# Minibinder design against archaeal SRP19

The starting design covered a protruding loop, rich in arginine and serine, on the archaeal signal recognition particle 19 kDa protein (SRP19), along with the edge of a neighbouring strand and helix. The binder was a helical protein of 94 residues that faced this surface mainly with its second and third helices.

Target sequence: MVRTRADHIVLWPSYFDTRKSRSEGRRTPKNQSIESPSAEEVHKAVKRLGFKATIDPSKSHPNAWWEKEGLVRVEKTISKAELISRVAAELKSTEGNRKLQ

Starting binder sequence: GSSSSDDADVDPKMKKKWDKVTDSIWDKVDQADDKGLSEEDQHYIFKMAVKGAKKILKKTGNAKAAKKYAEGFIDKALDNEEAREEIKKAYEAS

In silico complex, binder last:
Amino acid sequence: MVRTRADHIVLWPSYFDTRKSRSEGRRTPKNQSIESPSAEEVHKAVKRLGFKATIDPSKSHPNAWWEKEGLVRVEKTISKAELISRVAAELKSTEGNRKLQ
Amino acid sequence: GSSSSDDADVDPKMKKKWDKVTDSIWDKVDQADDKGLSEEDQHYIFKMAVKGAKKILKKTGNAKAAKKYAEGFIDKALDNEEAREEIKKAYEAS
């Protein structure tokens, strides 16, 4: 069963993760990515950019229950590609403020 | 799940070509988004296209063949709800 949620964009933290290859889900160049972003960090970046979003920190795929990276659902007002680019830049610009560990 | 964060299962000499294959896959997935396919379908399509393309690259060393496979796989999924259901089933079984 396919559910259509065309009014929202889903962002996975792996989109922005320097530790992931492109085939593992990274959508941004490594120099526009950060190390091991959490869904909470993505959510904060989305909100700082002014988008309306919700977070699902426990979302799991049916066949990948052990991969609980979480996700952020963003109300669609721009294209997914543009949103990813803006979120990547926001995560990168605030990278220095992250608590390590 | 994988704890490795590298591209070790792809021959290093093929890495640039594999990155281009993966970029082409993402471009096709963006077409799926433009057509209004769900984020779930986009995710399953991406993962299974990558899996199939990587298998072809490993078996043949032919990045063009891998790319052609992935593009055709995604094109079929864009046009056919039954194909999307089969992709979801295959993903869930893997």
């Amino acid at each position: 069963m396919v559910r259509t949620r065309a009014d929202h964009i889903v962002l996975w933290p792996s989109y922005f993760d320097t530790r992931k290859s492109r085939s593992e889900g990274r959508r941004t160049p490594k120099n526009q990515s950060i190390e091991s972003p959490s869904a909470e960090e993505v959510h904060k970046a989305v909100k700082r950019l002014g988008f309306k979003a919700t977070i699902d920190p426990s979302k799991s795929h049916p066949n990948a229950w052990w991969e609980k990276e979480g996700l952020v659902r963003v109300e669609k007002t721009i294209s997914k590609a543009e949103l990813i680019s803006r979120v990547a830049a926001e995560l990168k610009s605030t990278e220095g403020n992250r608590k390590l560990q | 799940g994988s704890s490795s964060s590298d591209d070790a299962d792809v021959d290093p000499k093929m890495k640039k070509k594999w990155d281009k294959v993966t970029d082409s896959i993402w471009d096709k997935v963006d077409q799926a988004d433009d057509k209004g396919l769900s984020e779930e379908d986009q995710h399953y399509i991406f993962k299974m296209a990558v899996k199939g393309a990587k298998k072809i690259l490993k078996k043949t060393g032919n990045a063009k063949a891998a790319k052609k496979y992935a593009e055709g796989f995604i094109d079929k999924a864009l046009d056919n709800e039954e194909a999307r259901e089969e992709i979801k089933k295959a993903y869930e079984a893997s």

All structures here were predicted, and each outcome came from scoring the modelled interface rather than from a measurement. Every trial mutated the running best and was compared with it.

## Trial 1: Asp23Pro

Asp23Pro brought a large predicted loss. In binder helix 2, Asp23 had formed a salt bridge with target Arg22, whereas the variant could not be placed reliably on the target. Proline removes the charge and tends to break helices, and either effect may have been responsible.

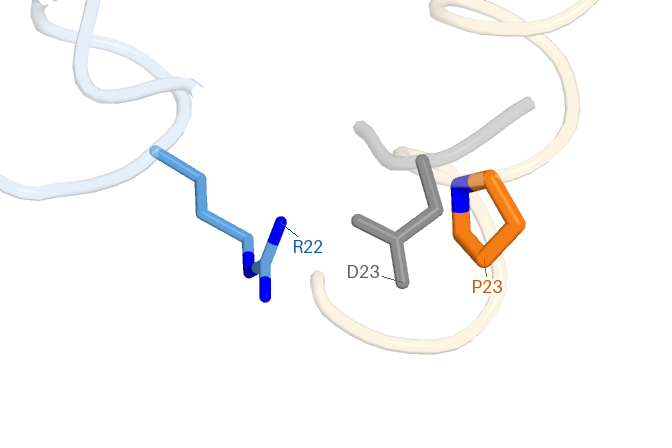
Asp23Pro near target Arg22, overlaid on the earlier pose, with the old side chain gray, the new one orange and target residues blue. These views use one predicted model apiece and draw its polar contacts as dashes; the text goes by what most predictions agree on, which may be fewer bonds.

## Trial 2: Ser4Asn and Phe46Leu

Ser4Asn with Phe46Leu was inferior by the score. Ser4 in binder helix 1 had only grazed target Glu24, while Phe46 in helix 3 had rested against target Ser23. The variant's binding position was uncertain. Losing the aromatic ring seemed the likelier cause, though the mutations were not separated.

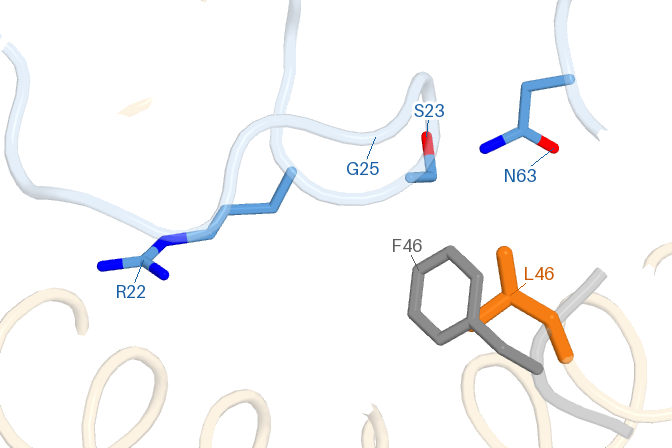
Phe46Leu with target Arg22, Ser23, Gly25 and Asn63.

## Trial 3: Gly1Glu

Gly1Glu left the score essentially unchanged and was not kept. Neither residue at the binder's N-terminus made lasting contact with the target, so the added charge had no evident partner.

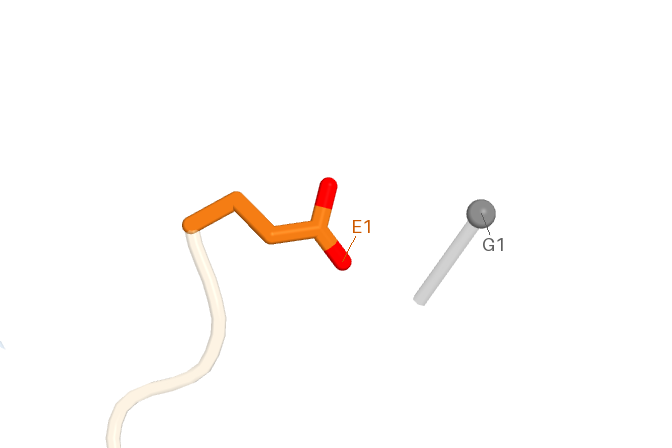
Gly1Glu, with no target residue near enough to draw.

## Trial 4: Asp30Tyr and Phe46Asn

A predicted loss followed Asp30Tyr and Phe46Asn. The first removed the helix 2 carboxylate that paired with target Arg27, and the second put a small polar amide where a ring had met target Ser23. No dependable arrangement of the complex emerged, and either mutation could have accounted for that.

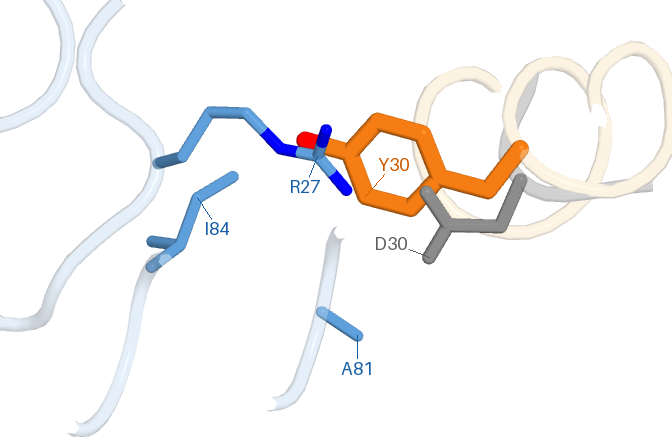
Asp30Tyr near target Arg27, Ala81 and Ile84, overlaid on the earlier pose.

## Trial 5: Phe46Val

On its own, Phe46Val was inferior by the score, and the binder no longer docked convincingly. Valine is hydrophobic but short and branched, so it probably could not reproduce the broad face that phenylalanine had presented to target Ser23.

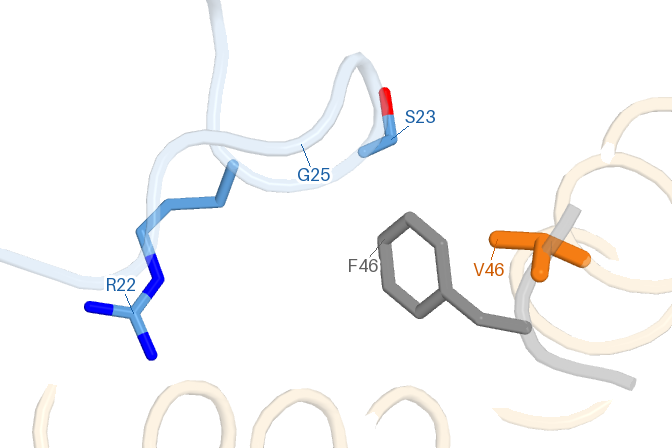
Phe46Val with target Arg22, Ser23 and Gly25.

## Trial 6: Asp7His and Trp26Gln

Combining Asp7His and Trp26Gln gave a predicted loss. Asp7 in binder helix 1 had hydrogen-bonded to target Ser21, and Trp26 in helix 2 had lain against target Gly25 and Arg27. The variant's placement was unreliable. Indole rings suit exposed backbone and arginine side chains, but the cost could not be assigned to Trp26Gln alone.

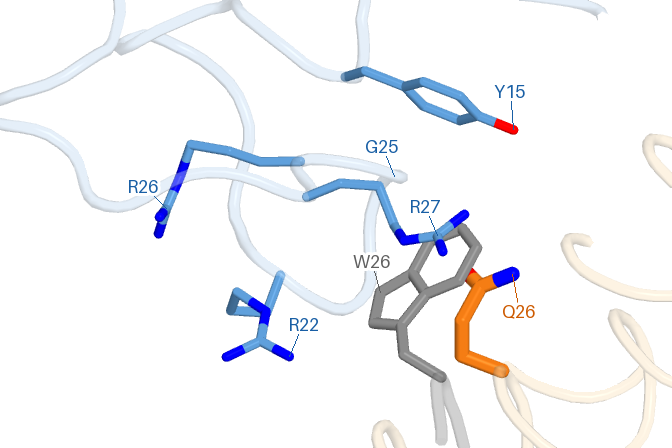
Trp26Gln with target Tyr15, Arg22, Gly25, Arg26 and Arg27.

## Trial 7: Thr22Ile and His43Met

Thr22Ile with His43Met was superior by the score and became the running best. In binder helix 3, His43 had scarcely reached target Trp12, whereas Met43 nestled against target Trp12, Trp65 and Trp66. In helix 2, Ile22 kept threonine's packing against target Arg22 but not Ser23.

The binder also shifted, bringing its Asp30 against target Lys80 and its Glu40 against target Trp66, while its Lys54 hydrogen-bonded to target Ser23. A flexible, nonpolar methionine among tryptophans was a plausible source of the gain, although neither mutation was tested alone.

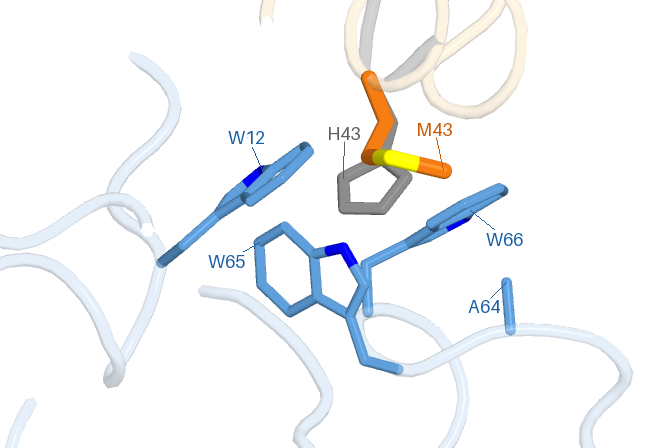
His43Met with target Trp12, Ala64, Trp65 and Trp66, the old binder overlaid on the new pose.

## Trial 8: Asp7Phe and Asp23Glu

Asp7Phe and Asp23Glu together produced a predicted loss. Binder Asp7 had hydrogen-bonded to target Ser21 and Ser23, but Phe7 found no stable partner. Glu23 preserved the salt bridge to target Arg22. As the pose moved, binder Asp6 and Asp19 lost their bridges to target Arg26 and Arg22, respectively. The pattern suggested, without proving, that losing the polar side chain at position 7 mattered more.

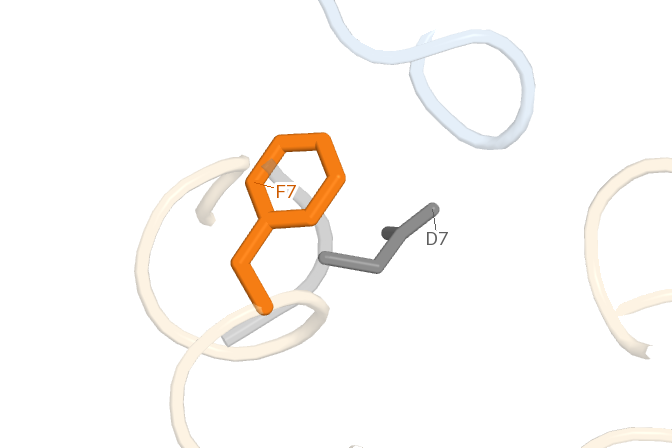
Asp7Phe, with no target residue near enough to draw.

## Trial 9: Ile22Val and Glu40Arg

The variant carrying Ile22Val and Glu40Arg was inferior by the score. Binder Val22 still touched target Arg22. In helix 3, Arg40 traded glutamate's contact with target Trp66 for a salt bridge to target Glu67. Binder Lys47 gained a backbone hydrogen bond at target Ser23, but binder Asp7 and Lys54 lost their hydrogen bonds to that loop, which may have outweighed the new pairings.

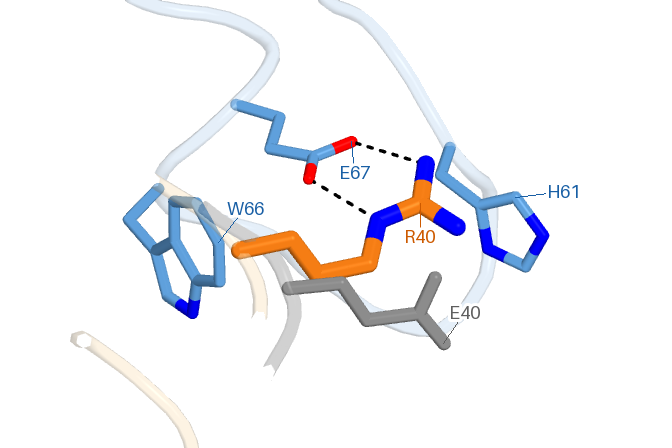
Glu40Arg with target His61, Trp66 and Glu67.

## Trial 10: Trp26Met and Tyr44Phe

Trp26Met with Tyr44Phe led to a large predicted loss. Binder Trp26 had spanned target Tyr15, Gly25 and Arg27, of which Met26 reached only Arg27. In helix 3, Tyr44 had brushed target Trp66, whereas Phe44 leaned on target Pro62, and binder Glu40 also left Trp66. As in trial 6, a narrower side chain seemed a poor substitute for the indole, though a second mutation again clouded the comparison.

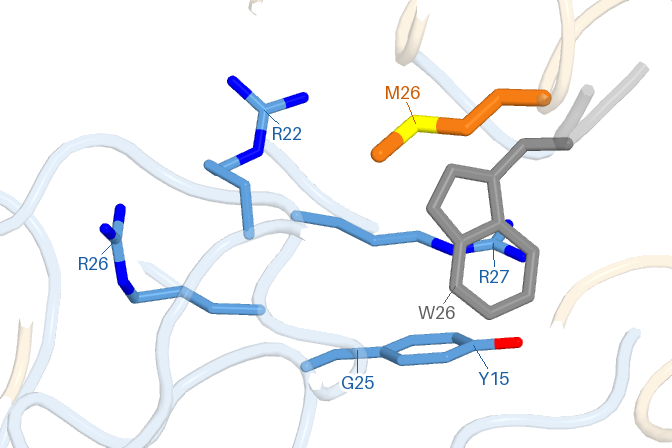
Trp26Met with target Tyr15, Arg22, Gly25, Arg26 and Arg27.

## Trial 11: Glu39Asp

Glu39Asp was inferior by the score. Glu39 in binder helix 3 had packed against target Trp12 and Leu71. The shorter aspartate instead paired with target Lys59, and neighbouring binder Glu40 lost contact with target Trp66. In this background, the salt bridge apparently did not repay the lost packing.

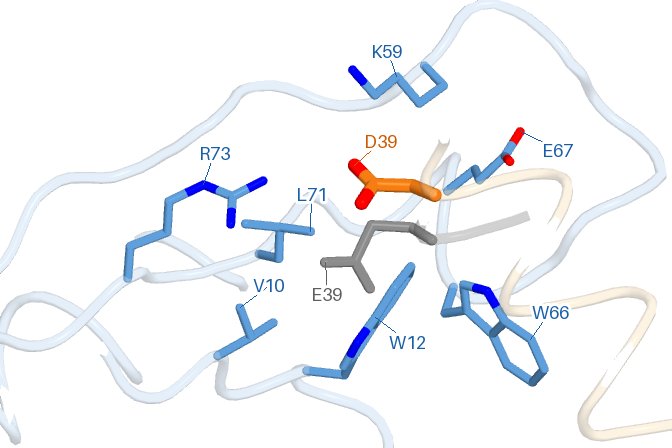
Glu39Asp with target Val10, Trp12, Lys59, Leu71 and Arg73.

## Trial 12: Phe46Ile

With Phe46Ile came a large predicted loss and no trustworthy pose. Binder Phe46 had by then covered target Ser23 and Gly25. Isoleucine's failure, like valine's, suggested that hydrophobicity was not enough and that a flat ring fitted this part of the loop better.

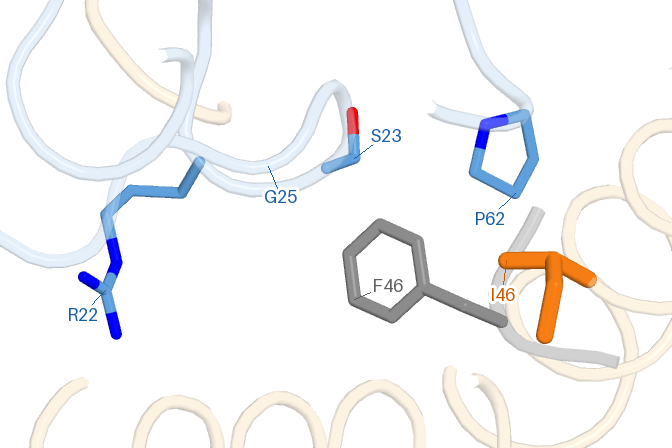
Phe46Ile with target Arg22, Ser23, Gly25 and Pro62.

## Trial 13: Asp30His

Asp30His was far inferior by the score. Binder Asp30 had bridged target Arg27 and Lys80, and with histidine the docking became uncertain. Like tyrosine in trial 4, histidine is bulkier and offers no negative charge, so this basic site appeared to need the acid.

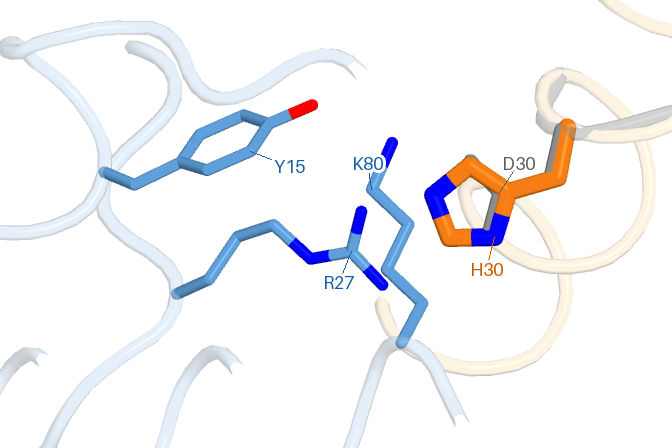
Asp30His near target Tyr15, Arg27 and Lys80, overlaid on the earlier pose.

## Trial 14: Asp6Gln

Asp6Gln caused a large predicted loss. In binder helix 1, Asp6 had paired with target Arg26 and touched target Ser21 and Lys30, while neutral Gln6 held no lasting contact. The binder shifted, its Asp7 lost hydrogen bonds to the loop, and its Met43 left target Trp12. The charge may therefore have helped position the whole binder.

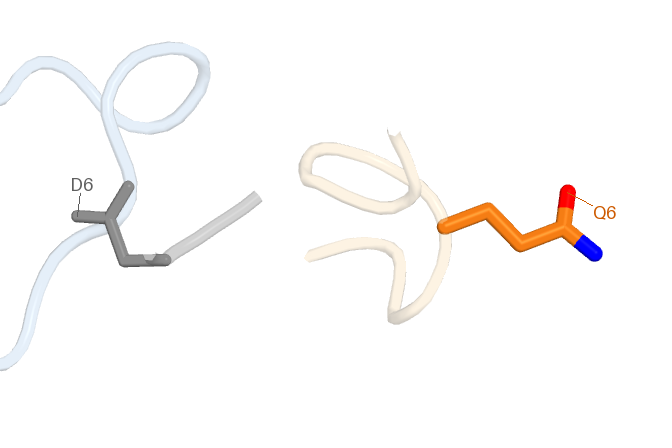
Asp6Gln, with no target residue near enough to draw.

## Trial 15: Asp19Arg and Phe46Met

Asp19Arg combined with Phe46Met was far inferior by the score, leaving the binding mode unresolved. Asp19 in binder helix 2 had paired with target Arg22, which an arginine would be expected to repel. Met46 meanwhile lacked the ring that had covered target Ser23 and Gly25. Both changes could have contributed.

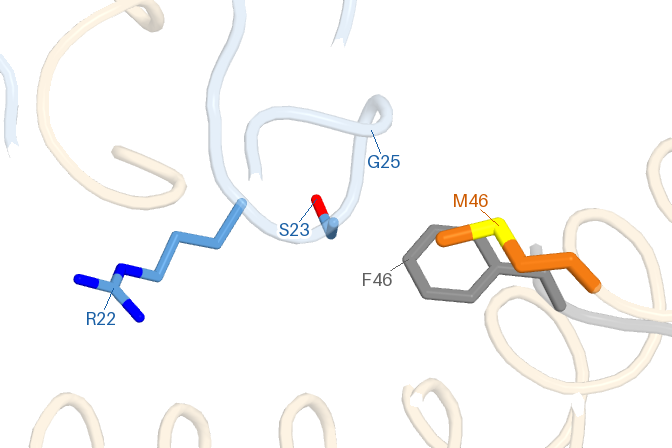
Phe46Met with target Arg22, Ser23 and Gly25.

## Trial 16: Leu37Val

Leu37Val gave a predicted gain and was carried forward. Neither side chain, in the binder loop between helices 2 and 3, steadily touched the target. Elsewhere, binder Tyr44 settled against target Ala64, and binder Lys47 reached target Trp66 and the Ser23 backbone, while binder Asp30 and Glu40 lost some packing. The loop may have adjusted how helix 3 sat, but no direct contact explained the gain.

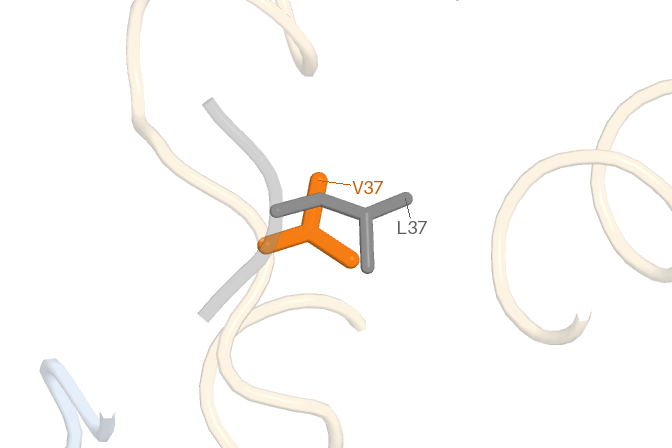
Leu37Val, with no target residue near enough to draw.

## Trial 17: Glu39Asp and Lys47Phe

Glu39Asp with Lys47Phe was superior by the score and became the running best. In binder helix 3, Phe47 gave up lysine's hydrogen bond to the target Ser23 backbone but extended its packing from target Trp66 to Trp65 and Glu24. Binder Asp39 kept glutamate's contacts with target Val10 and Arg73, left Trp12 and the like-charged Asp56, and paired with target Arg5.

Since Glu39Asp alone had been a loss in trial 11, the new aromatic packing was the likelier benefit. However, the background now included Val37 and position 39 had different partners, so the credit remained uncertain.

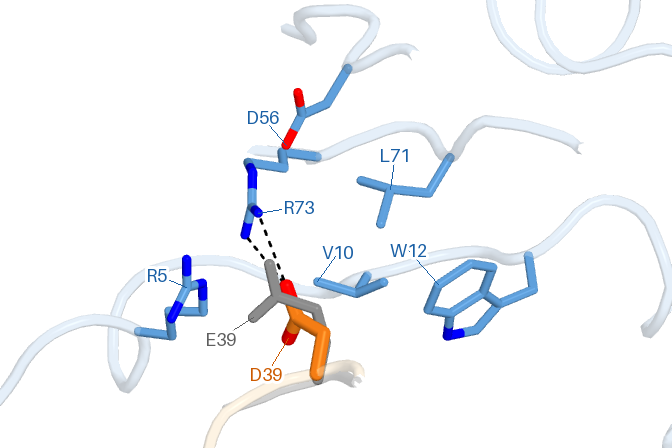
Glu39Asp with target Arg5, Val10, Trp12, Asp56, Leu71 and Arg73.

## Trial 18: Asp34Glu

Asp34Glu made no appreciable difference to the score, so the running best stood. Asp34 in binder helix 2 had only skimmed target Ala6, and Glu34 made no persistent contact, consistent with a position at the rim of the interface.

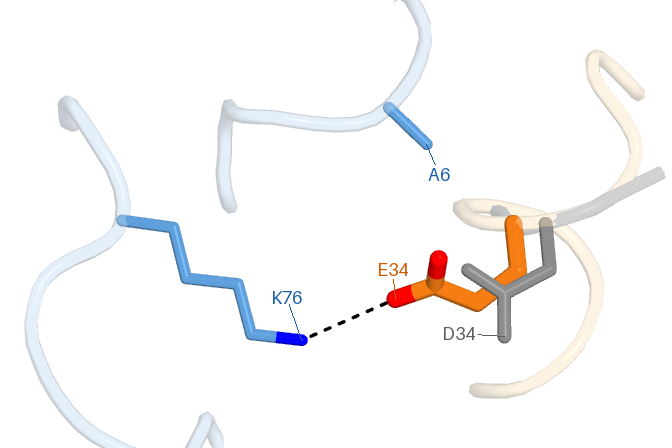
Asp34Glu with target Ala6 and Lys76.

## Trial 19: Glu40Ser

Glu40Ser yielded a predicted gain and was kept. Binder Glu40 had sat close to the like-charged target Glu67, whereas Ser40 hydrogen-bonded to target Trp66 and Glu67. Binder Asp39 moved near target Asp56 again, without cancelling the benefit. Relief of repulsion probably helped, and the arginine in trial 9 hinted that a small polar group suited this spot better than a long positive one.

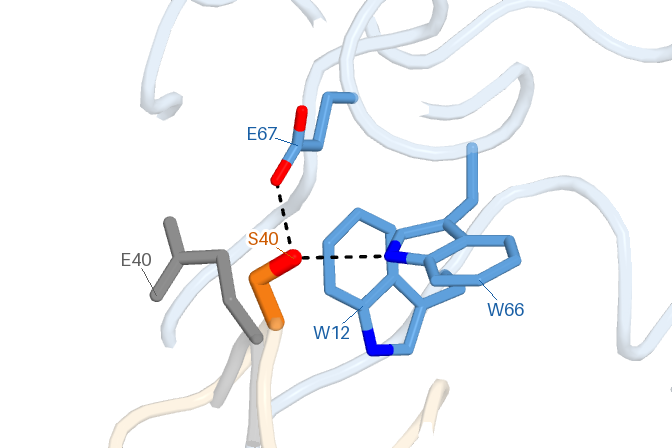
Glu40Ser with target Trp12, Trp66 and Glu67.

## The final design

The best design came from trial 19 and carried Thr22Ile, Leu37Val, Glu39Asp, Glu40Ser, His43Met and Lys47Phe. It was far superior to the start by the score, with a confidently predicted interface.

Final binder sequence: GSSSSDDADVDPKMKKKWDKVIDSIWDKVDQADDKGVSDSDQMYIFFMAVKGAKKILKKTGNAKAAKKYAEGFIDKALDNEEAREEIKKAYEAS

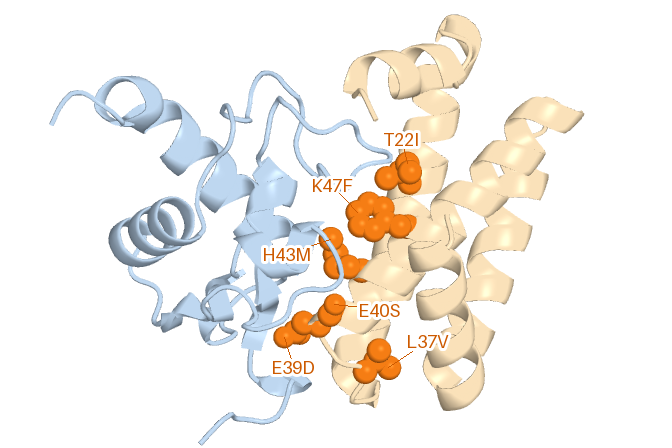
The final complex, with the target pale blue, the binder pale orange and side chains differing from the start as orange spheres.

## What the predictions favored

Along the target's basic loop, the predictions favored acids and broad rings. Binder Asp19 and Asp23 paired with target Arg22, beside binder Ile22, and binder Asp30 bridged target Arg27 and Lys80. Binder Trp26 covered target Tyr15, Gly25 and Arg27, while binder Phe46 lay over target Gly25. Binder Trp18 and Lys54 hydrogen-bonded to target Ser23. Binder Asp6 and Asp7 also appeared worth keeping, although they were not among the final model's main contacts.

Around target Trp12, Trp65 and Trp66, the favored side chains were nonpolar or aromatic, namely binder Met43, Tyr44 and Phe47, with Tyr91 contributing from helix 5. Target Glu67 was best matched by a small hydrogen-bonding residue at binder position 40. Valine was preferred at binder loop position 37, while the merit of aspartate at 39, facing target Arg73, remained unsettled.

The predictions argued against proline within helix 2, against neutralizing or reversing the acids facing the basic loop, and against an acid beside target Glu67. They also disfavored every non-aromatic replacement tried for binder Trp26 or Phe46, with the clearest evidence at position 46.